Mutating a minibinder against a Limnospira tetratricopeptide repeat protein

The target is a tetratricopeptide repeat protein from an unclassified Limnospira.

Target sequence: DIQRNRGNWEEAERLYQQCLAIETELGDRAGMATSWGVLGDIQRNRGNWEEAERLYQQSLALRTELGDRSGMATSWGQLGDIQRNRGNWDEAERLYQQCLAIETELGDRSGMATSWGVLGDIQRNRGNWEEAERLYQQCLAIETELGDRS

Starting binder: SKEEMEKVFESLPEDAKKKVSEVGLDFDEDGLRKVSRLIKDVSDPELKEALESYKMALIEYIVENQ

Here is the predicted structure of the unmutated complex.
């Protein structure tokens, strides 16, 4: 339940902070970016959206320095999720469109499907049912394509 | 459960399984520290991603078995 989950998230946070300490000691900047992203996920699940956003931005900044395009797409999606939670649909859409642009650049069909599904969710929450349906159909088309190639 | 964590390990690509086995298959905080140090030296992005996924599963296991 919620109370047990809170204890689990505190322990998970402690363990990831240990990982972050090791990564910092070793100069593993890619690992640090990953650890900040996961710590952001933990804060988001605990409802601490401002802290989650701060952690995701730290991760994005480092991934940008490293030229990690795939990681940057992940970070933009995470930031988009925060804006979705806040009801900031315009900003959430902008962030997921940046995510989708990178996924398209990289040929990441699975990521593209996810991003289209989320963009559909955003339009649904705005009441734009026809646009949401169009976006969901793009998501479904890729998911069908991926299933055919399995 | 420990059986589920063992299945996670067995599902890893062969090169990832070998790397984890070399540092020790410990499902605790010591194993977590070993895997975290191991990942630093891995240059292959696909192998690194597999090991990061394993690390996440290990943390979940440790948390569930506190």
């Amino acid at each position: 339940d919620i109370q047990r989950n809170r204890g689990n998230w505190e322990e998970a946070e402690r363990l990831y902070q240990q990982c972050l300490a090791i990564e910092t000691e070793l100069g593993d900047r890619a690992g640090m970016a990953t650890s900040w992203g996961v710590l952001g996920d933990i804060q988001r699940n605990r409802g601490n959206w401002e802290e989650a956003e701060r952690l995701y931005q730290q991760s994005l900044a480092l991934r940008t320095e490293l030229g990690d395009r795939s990681g940057m797409a992940t970070s933009w999606g995470q930031l988009g999720d925060i804006q979705r939670n806040r009801g900031n649909w315009d900003e959430a859409e902008r962030l997921y469109q940046q995510c989708l642009a990178i996924e398209t650049e990289l040929g990441d069909r699975s990521g593209m499907a996810t991003s289209w599904g989320v963009l559909g969710d955003i339009q649904r929450n705005r009441g734009n049912w026809e646009e949401a349906e169009r976006l969901y159909q793009q998501c479904l088309a890729i998911e069908t394509e991926l299933g055919d190639r399995s | 459960s420990k059986e589920e964590m063992e299945k996670v390990f067995e599902s890893l690509p062969e090169d990832a399984k070998k790397k984890v086995s070399e540092v020790g298959l410990d499902f605790d905080e010591d194993g977590l520290r070993k895997v975290s140090r191991l990942i630093k030296d891995v240059s292959d992005p696909e192998l690194k991603e597999a090991l990061e996924s394993y690390k996440m599963a290990l943390i979940e296991y440790i948390v569930e078995n506190q």

All structures and outcomes here are computed predictions, judged at the binding interface rather than measured.

1. Under L32->I and I59->A, predicted binding is far worse than the starting binder's. Originally, L32 rests on target L15 and C19, and I59 on target L15 and Y16. The variant cannot be placed reliably. Shortening one side chain and reshaping the other may leave this hydrophobic patch poorly covered.

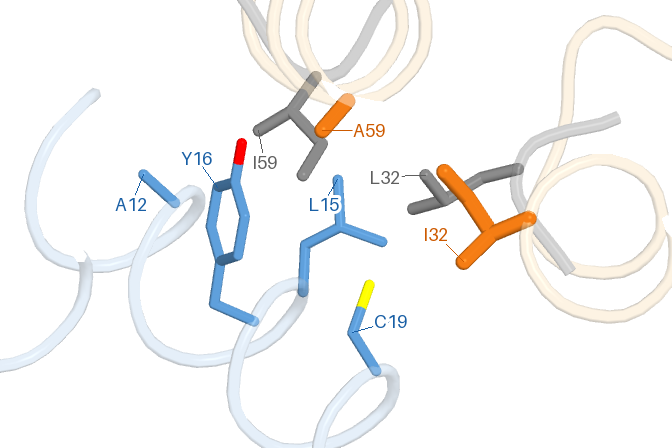
Binder I59->A and L32->I beside target A12, L15, Y16 and C19, with old side chains gray, new ones orange and target residues blue. The close-ups each come from a single predicted structure, whose polar contacts are dashed; the text goes by what most predictions agree on, which may be fewer bonds.

2. With R37->E and E52->Y, modelled binding goes down sharply. R37 lies across target I22 and L26 and forms a salt bridge with target E25, while E52 sits near the like-charged target E23. No dependable pose emerges. Repulsion between the new glutamate and target E25 could outweigh any relief from neutralizing position 52.

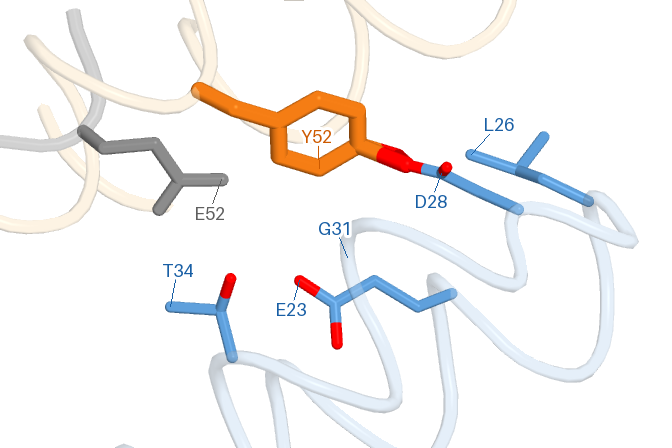
Binder E52->Y near target E23, D28, G31 and T34.

3. For the L32->Y and I59->F variant, we'd expect much weaker binding than the running best's. The original aliphatic side chains cover target L15, Y16 and C19, whereas the variant finds no clear placement. Aromatic rings may be too bulky at one or both positions.

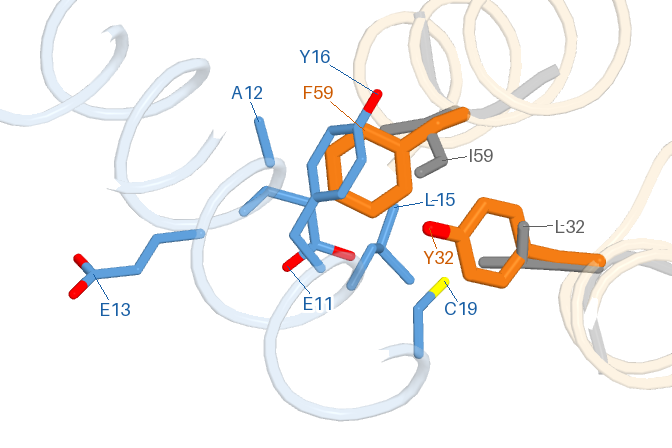
Binder I59->F and L32->Y, overlaid on the earlier pose, with target L15, Y16 and C19.

4. Swapped into the running best, R37->L and K55->Q severely impair predicted binding. R37 and K55 pair with target E25 and E23, respectively, and neither replacement is charged. Losing those salt bridges is a plausible cause, though the pose is too uncertain to show new contacts.

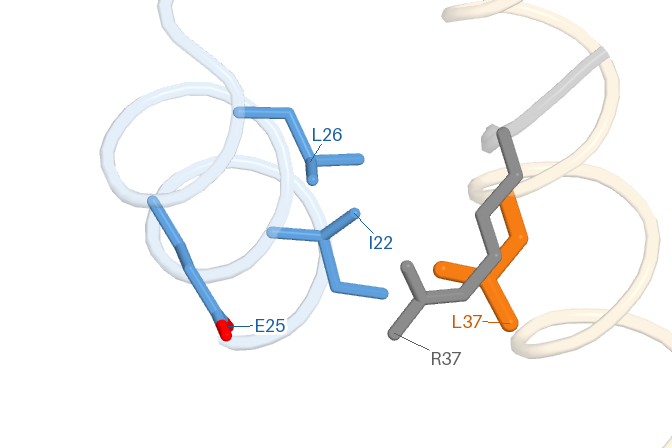
Binder R37->L beside target I22, E25 and L26.

5. Following R33->E and K55->Y, the modelled complex shows impaired binding. Position 33 lets go of target I22. Y55 keeps target C19 and reaches I22, but forfeits the salt bridge to target E23. The binder shifts, bringing its M56 onto target C19 and lifting its L32 off target L15 and C19. The new packing apparently cannot repay these losses.

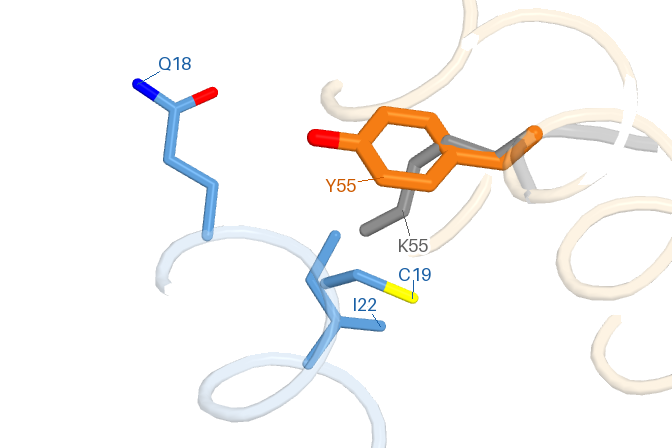
Binder K55->Y with target Q18, C19 and I22, the old binder overlaid on the new pose.

6. The interface after R33->L and S36->D is predicted to be much less stable. Both original residues lean on target I22, and the variant has no trustworthy pose. Aspartate may be unwelcome against that hydrophobic residue and near the acidic target E23, though the loss of arginine could also matter.

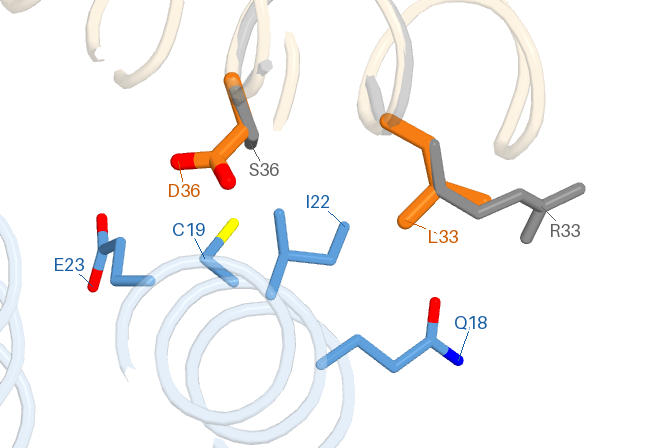
Binder S36->D and R33->L, overlaid on the earlier pose, with target Q18, C19, I22 and E23.

7. Under E29->I and E52->K, computed binding is worse. E29 forms a salt bridge with target R14, hydrogen-bonds to Q18 and touches L15, whereas I29 only grazes the surface. K52 finds no steady partner. In the shifted pose, binder R33 pairs with target E25, but binder S36 and K55 lose packing. Removing like charges near target E11 and E23 seems insufficient compensation.

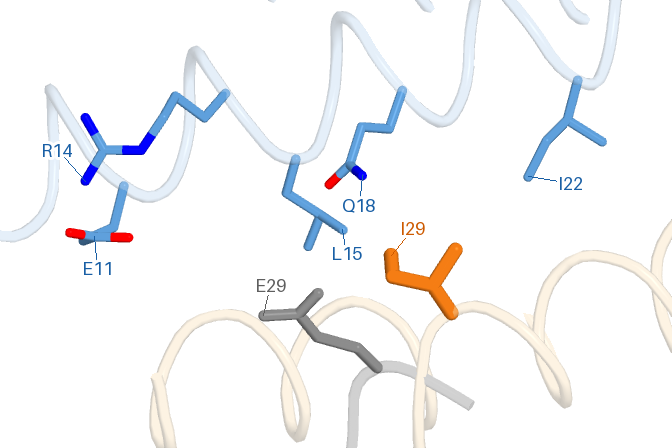
Binder E29->I among target E11, R14, L15, Q18 and I22.

8. With E52->I and K55->N, predicted binding drops steeply. Target E23 originally has both the like-charged E52 and its salt-bridge partner K55 nearby. With both neutralized, the binder's placement is unresolved. Every replacement of K55 so far accompanies a loss, suggesting that its charge matters, though it is never mutated alone.

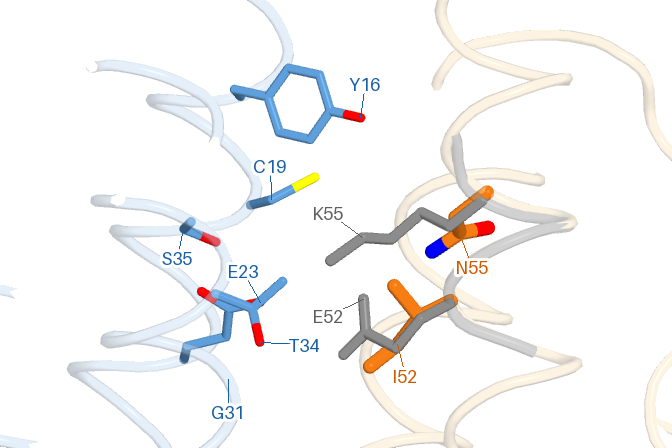
Binder K55->N and E52->I, overlaid on the earlier pose, with target C19, E23 and T34.

9. For the E29->V and Q66->R variant, we'd expect binding far weaker than the running best's. Valine cannot reproduce E29's polar bonds to target R14 and Q18. Arginine could in principle pair with target E11, Q66's hydrogen-bond partner, but no reliable pose supports this. The starting binder remains the running best.

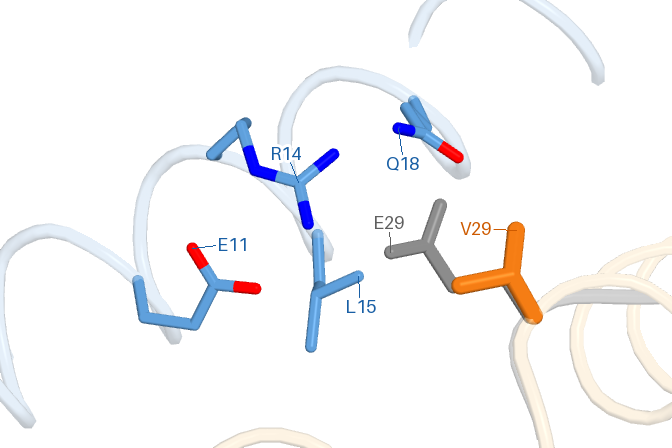
Binder E29->V, overlaid on the earlier pose, with target E11, R14, L15 and Q18.

10. Swapped into the running best, R33->K and I59->V boost predicted binding. K33 preserves the positive charge and the contact with target I22. V59 retains target L15 and Y16 and adds A12, while binder E52 now meets target T34. The smaller, still hydrophobic valine may let the helix settle more snugly, although either mutation could be responsible. Both are carried forward.

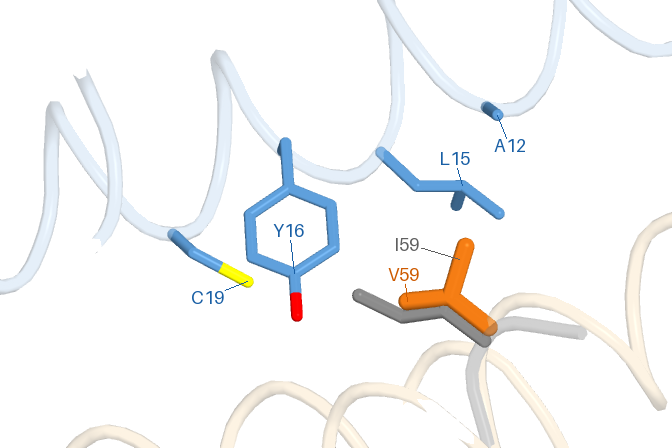
Binder I59->V against target A12, L15, Y16 and C19.

11. Following E52->R and M56->F, the modelled complex shows improved binding. M56 only brushes target Y16 and V38, whereas F56 sits against both and against target T34. R52 makes only glancing contacts, but the like-charge pairing with target E23 is gone. Aromatic packing and charge relief may each contribute, and both mutations join the running best.

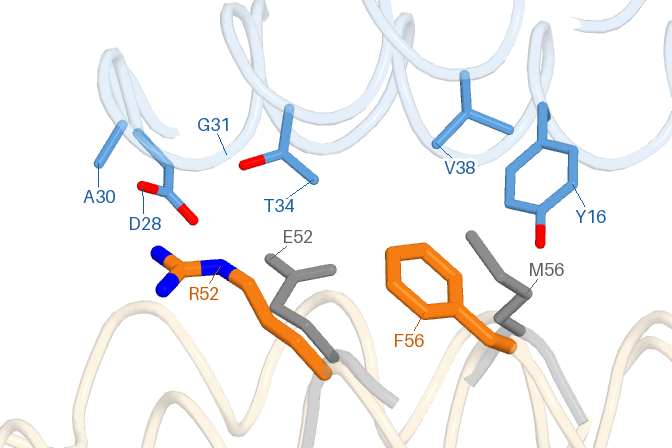
Binder E52->R and M56->F with target Y16, D28, T34 and V38.

12. The interface after R37->I and V63->L is expected to be far less stable. I37 keeps target L26 but loses I22. L63 trades target N8 for L15, and binder V59 loses target A12. Isoleucine lacks arginine's reach and charge, and leucine may nudge the helix outward, but these modest contact changes do not fully explain so large a drop.

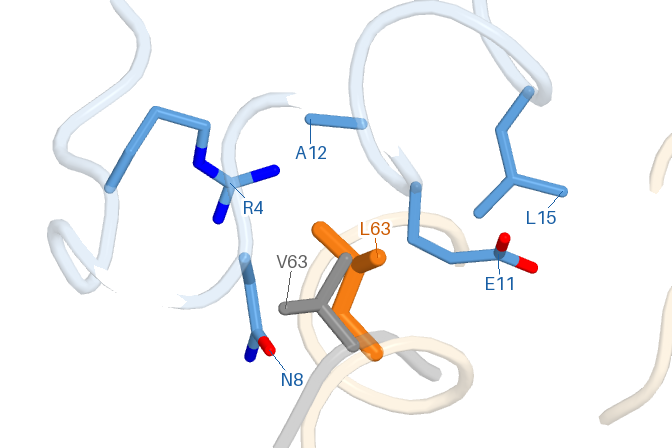
Binder V63->L near target N8, E11, A12 and L15.

13. Under R37->K and V59->T, predicted binding is far worse. R37 covers target I22 and L26, and V59 covers target A12, L15 and Y16; the variant yields no credible pose. Threonine resembles valine in shape but would bring a hydroxyl into a hydrophobic contact, and lysine may not reproduce arginine's packing despite keeping its charge.

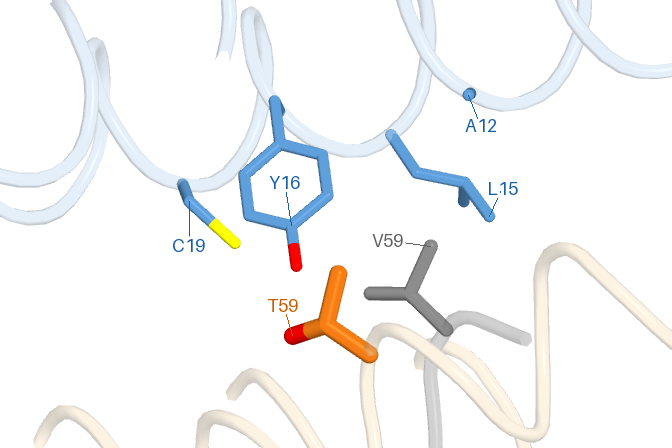
Binder V59->T beside target A12, L15, Y16 and C19.

14. With S36->V and I62->L, computed binding goes up. Where serine touches only target I22, valine also reaches C19 and E23. L62 stays on target L15. Binder K55 loses target C19 and binder V59 loses target A12, but broader nonpolar coverage at 36, perhaps with a better fit at 62, appears to outweigh this. Both mutations are kept.

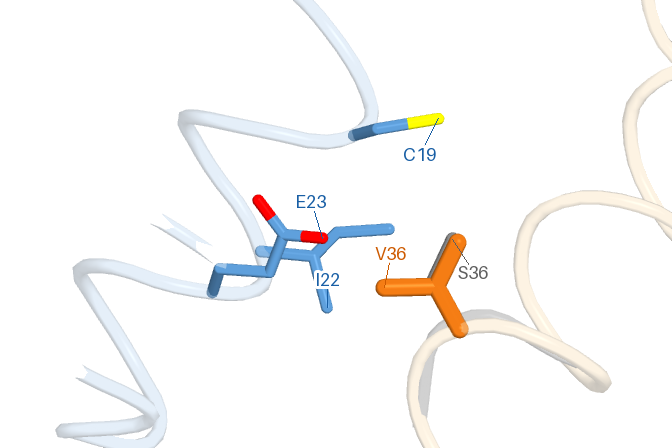
Binder S36->V against target C19, I22 and E23.

15. For the V63->G and Q66->S variant, we'd expect weaker binding than the running best's. V63 nestles against target N8, E11 and A12, while glycine hardly reaches the surface and may also loosen the helix. S66 still touches target E11 but lacks the hydrogen bond that Q66 now makes to target N8.

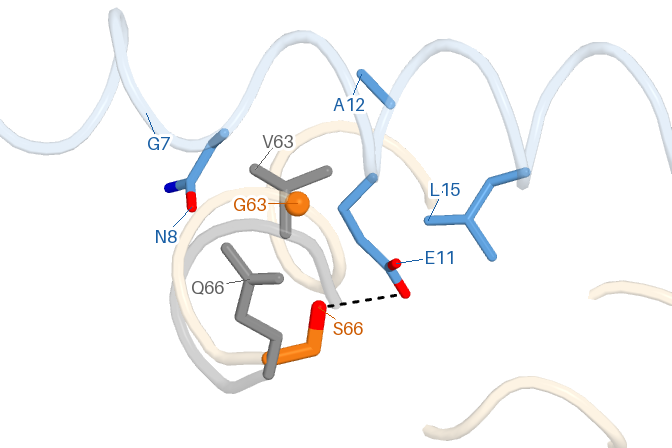
Binder V63->G and Q66->S near target N8, E11, A12 and L15.

16. Swapped into the running best, I39->W and Q66->N greatly impair modelled binding. I39 merely skims target D28, whereas tryptophan presses on target D28, A30 and G31. N66 keeps target E11 but loses the hydrogen bond to N8. That loss, or the cost of covering an acidic loop with a large ring, may contribute, though the contacts leave the size of the drop unexplained.

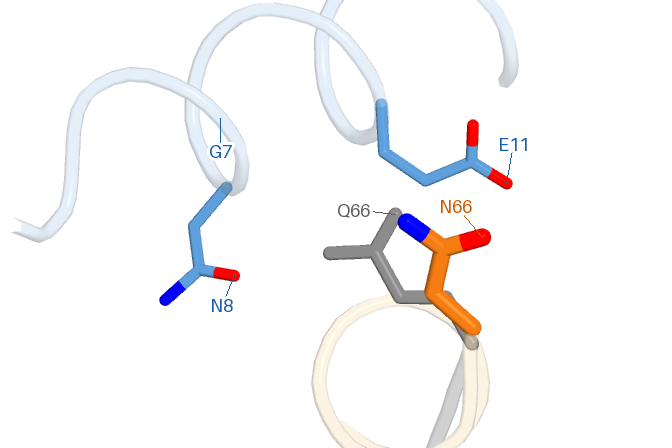
Binder Q66->N beside target G7, N8 and E11.

17. Following E29->I and V59->A, the complex shows severely impaired binding in the prediction. E29 pairs with target R14, and V59 rests on target L15 and Y16. The variant cannot be positioned with confidence, plausibly because it gives up a salt bridge and hydrophobic bulk together. The running best stands.

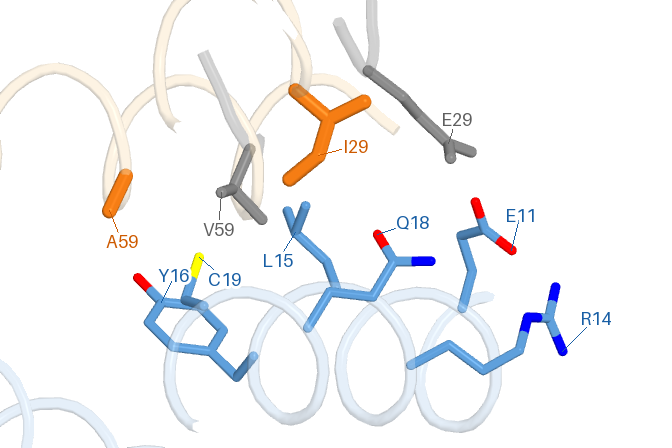
Binder E29->I and V59->A with target R14, L15 and Y16.

The overall best design comes from step 14. It carries R33->K, S36->V, E52->R, M56->F, I59->V and I62->L, has a confidently modelled interface, and is predicted to bind far better than the starting binder.

Final sequence: SKEEMEKVFESLPEDAKKKVSEVGLDFDEDGLKKVVRLIKDVSDPELKEALRSYKFALVEYLVENQ

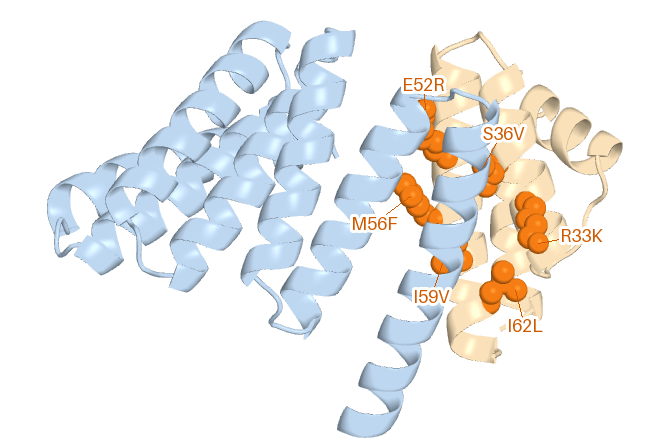
The final complex, with the target pale blue, the binder pale orange and side chains that differ from the start as orange spheres.

The predictions favor a binder whose third and fourth helices cover target L15, Y16, C19 and I22 with closely fitted hydrophobic side chains: leucine at 32 and 62, valine at 36 and 59, and phenylalanine at 56 reaching toward target T34 and V38. Binder V63 extends the packing to target N8, E11 and A12.

Around this core, they favor binder E29 pairing with target R14, binder R37 and K55 pairing with target E25 and E23, and binder Q66 hydrogen-bonding to target N8. Lysines at binder positions 33 and 40 lie against target I22 and L26, respectively, and arginine at 52 avoids a like charge near target E23.

Designs fare worse in prediction when they remove those salt bridges, put acids at 33, 36 or 37, place aromatics at 32 and 59, make 59 tiny or polar, resize 63, shorten 66 or put tryptophan at 39. Because every step changes two residues, each single-position preference remains an inference.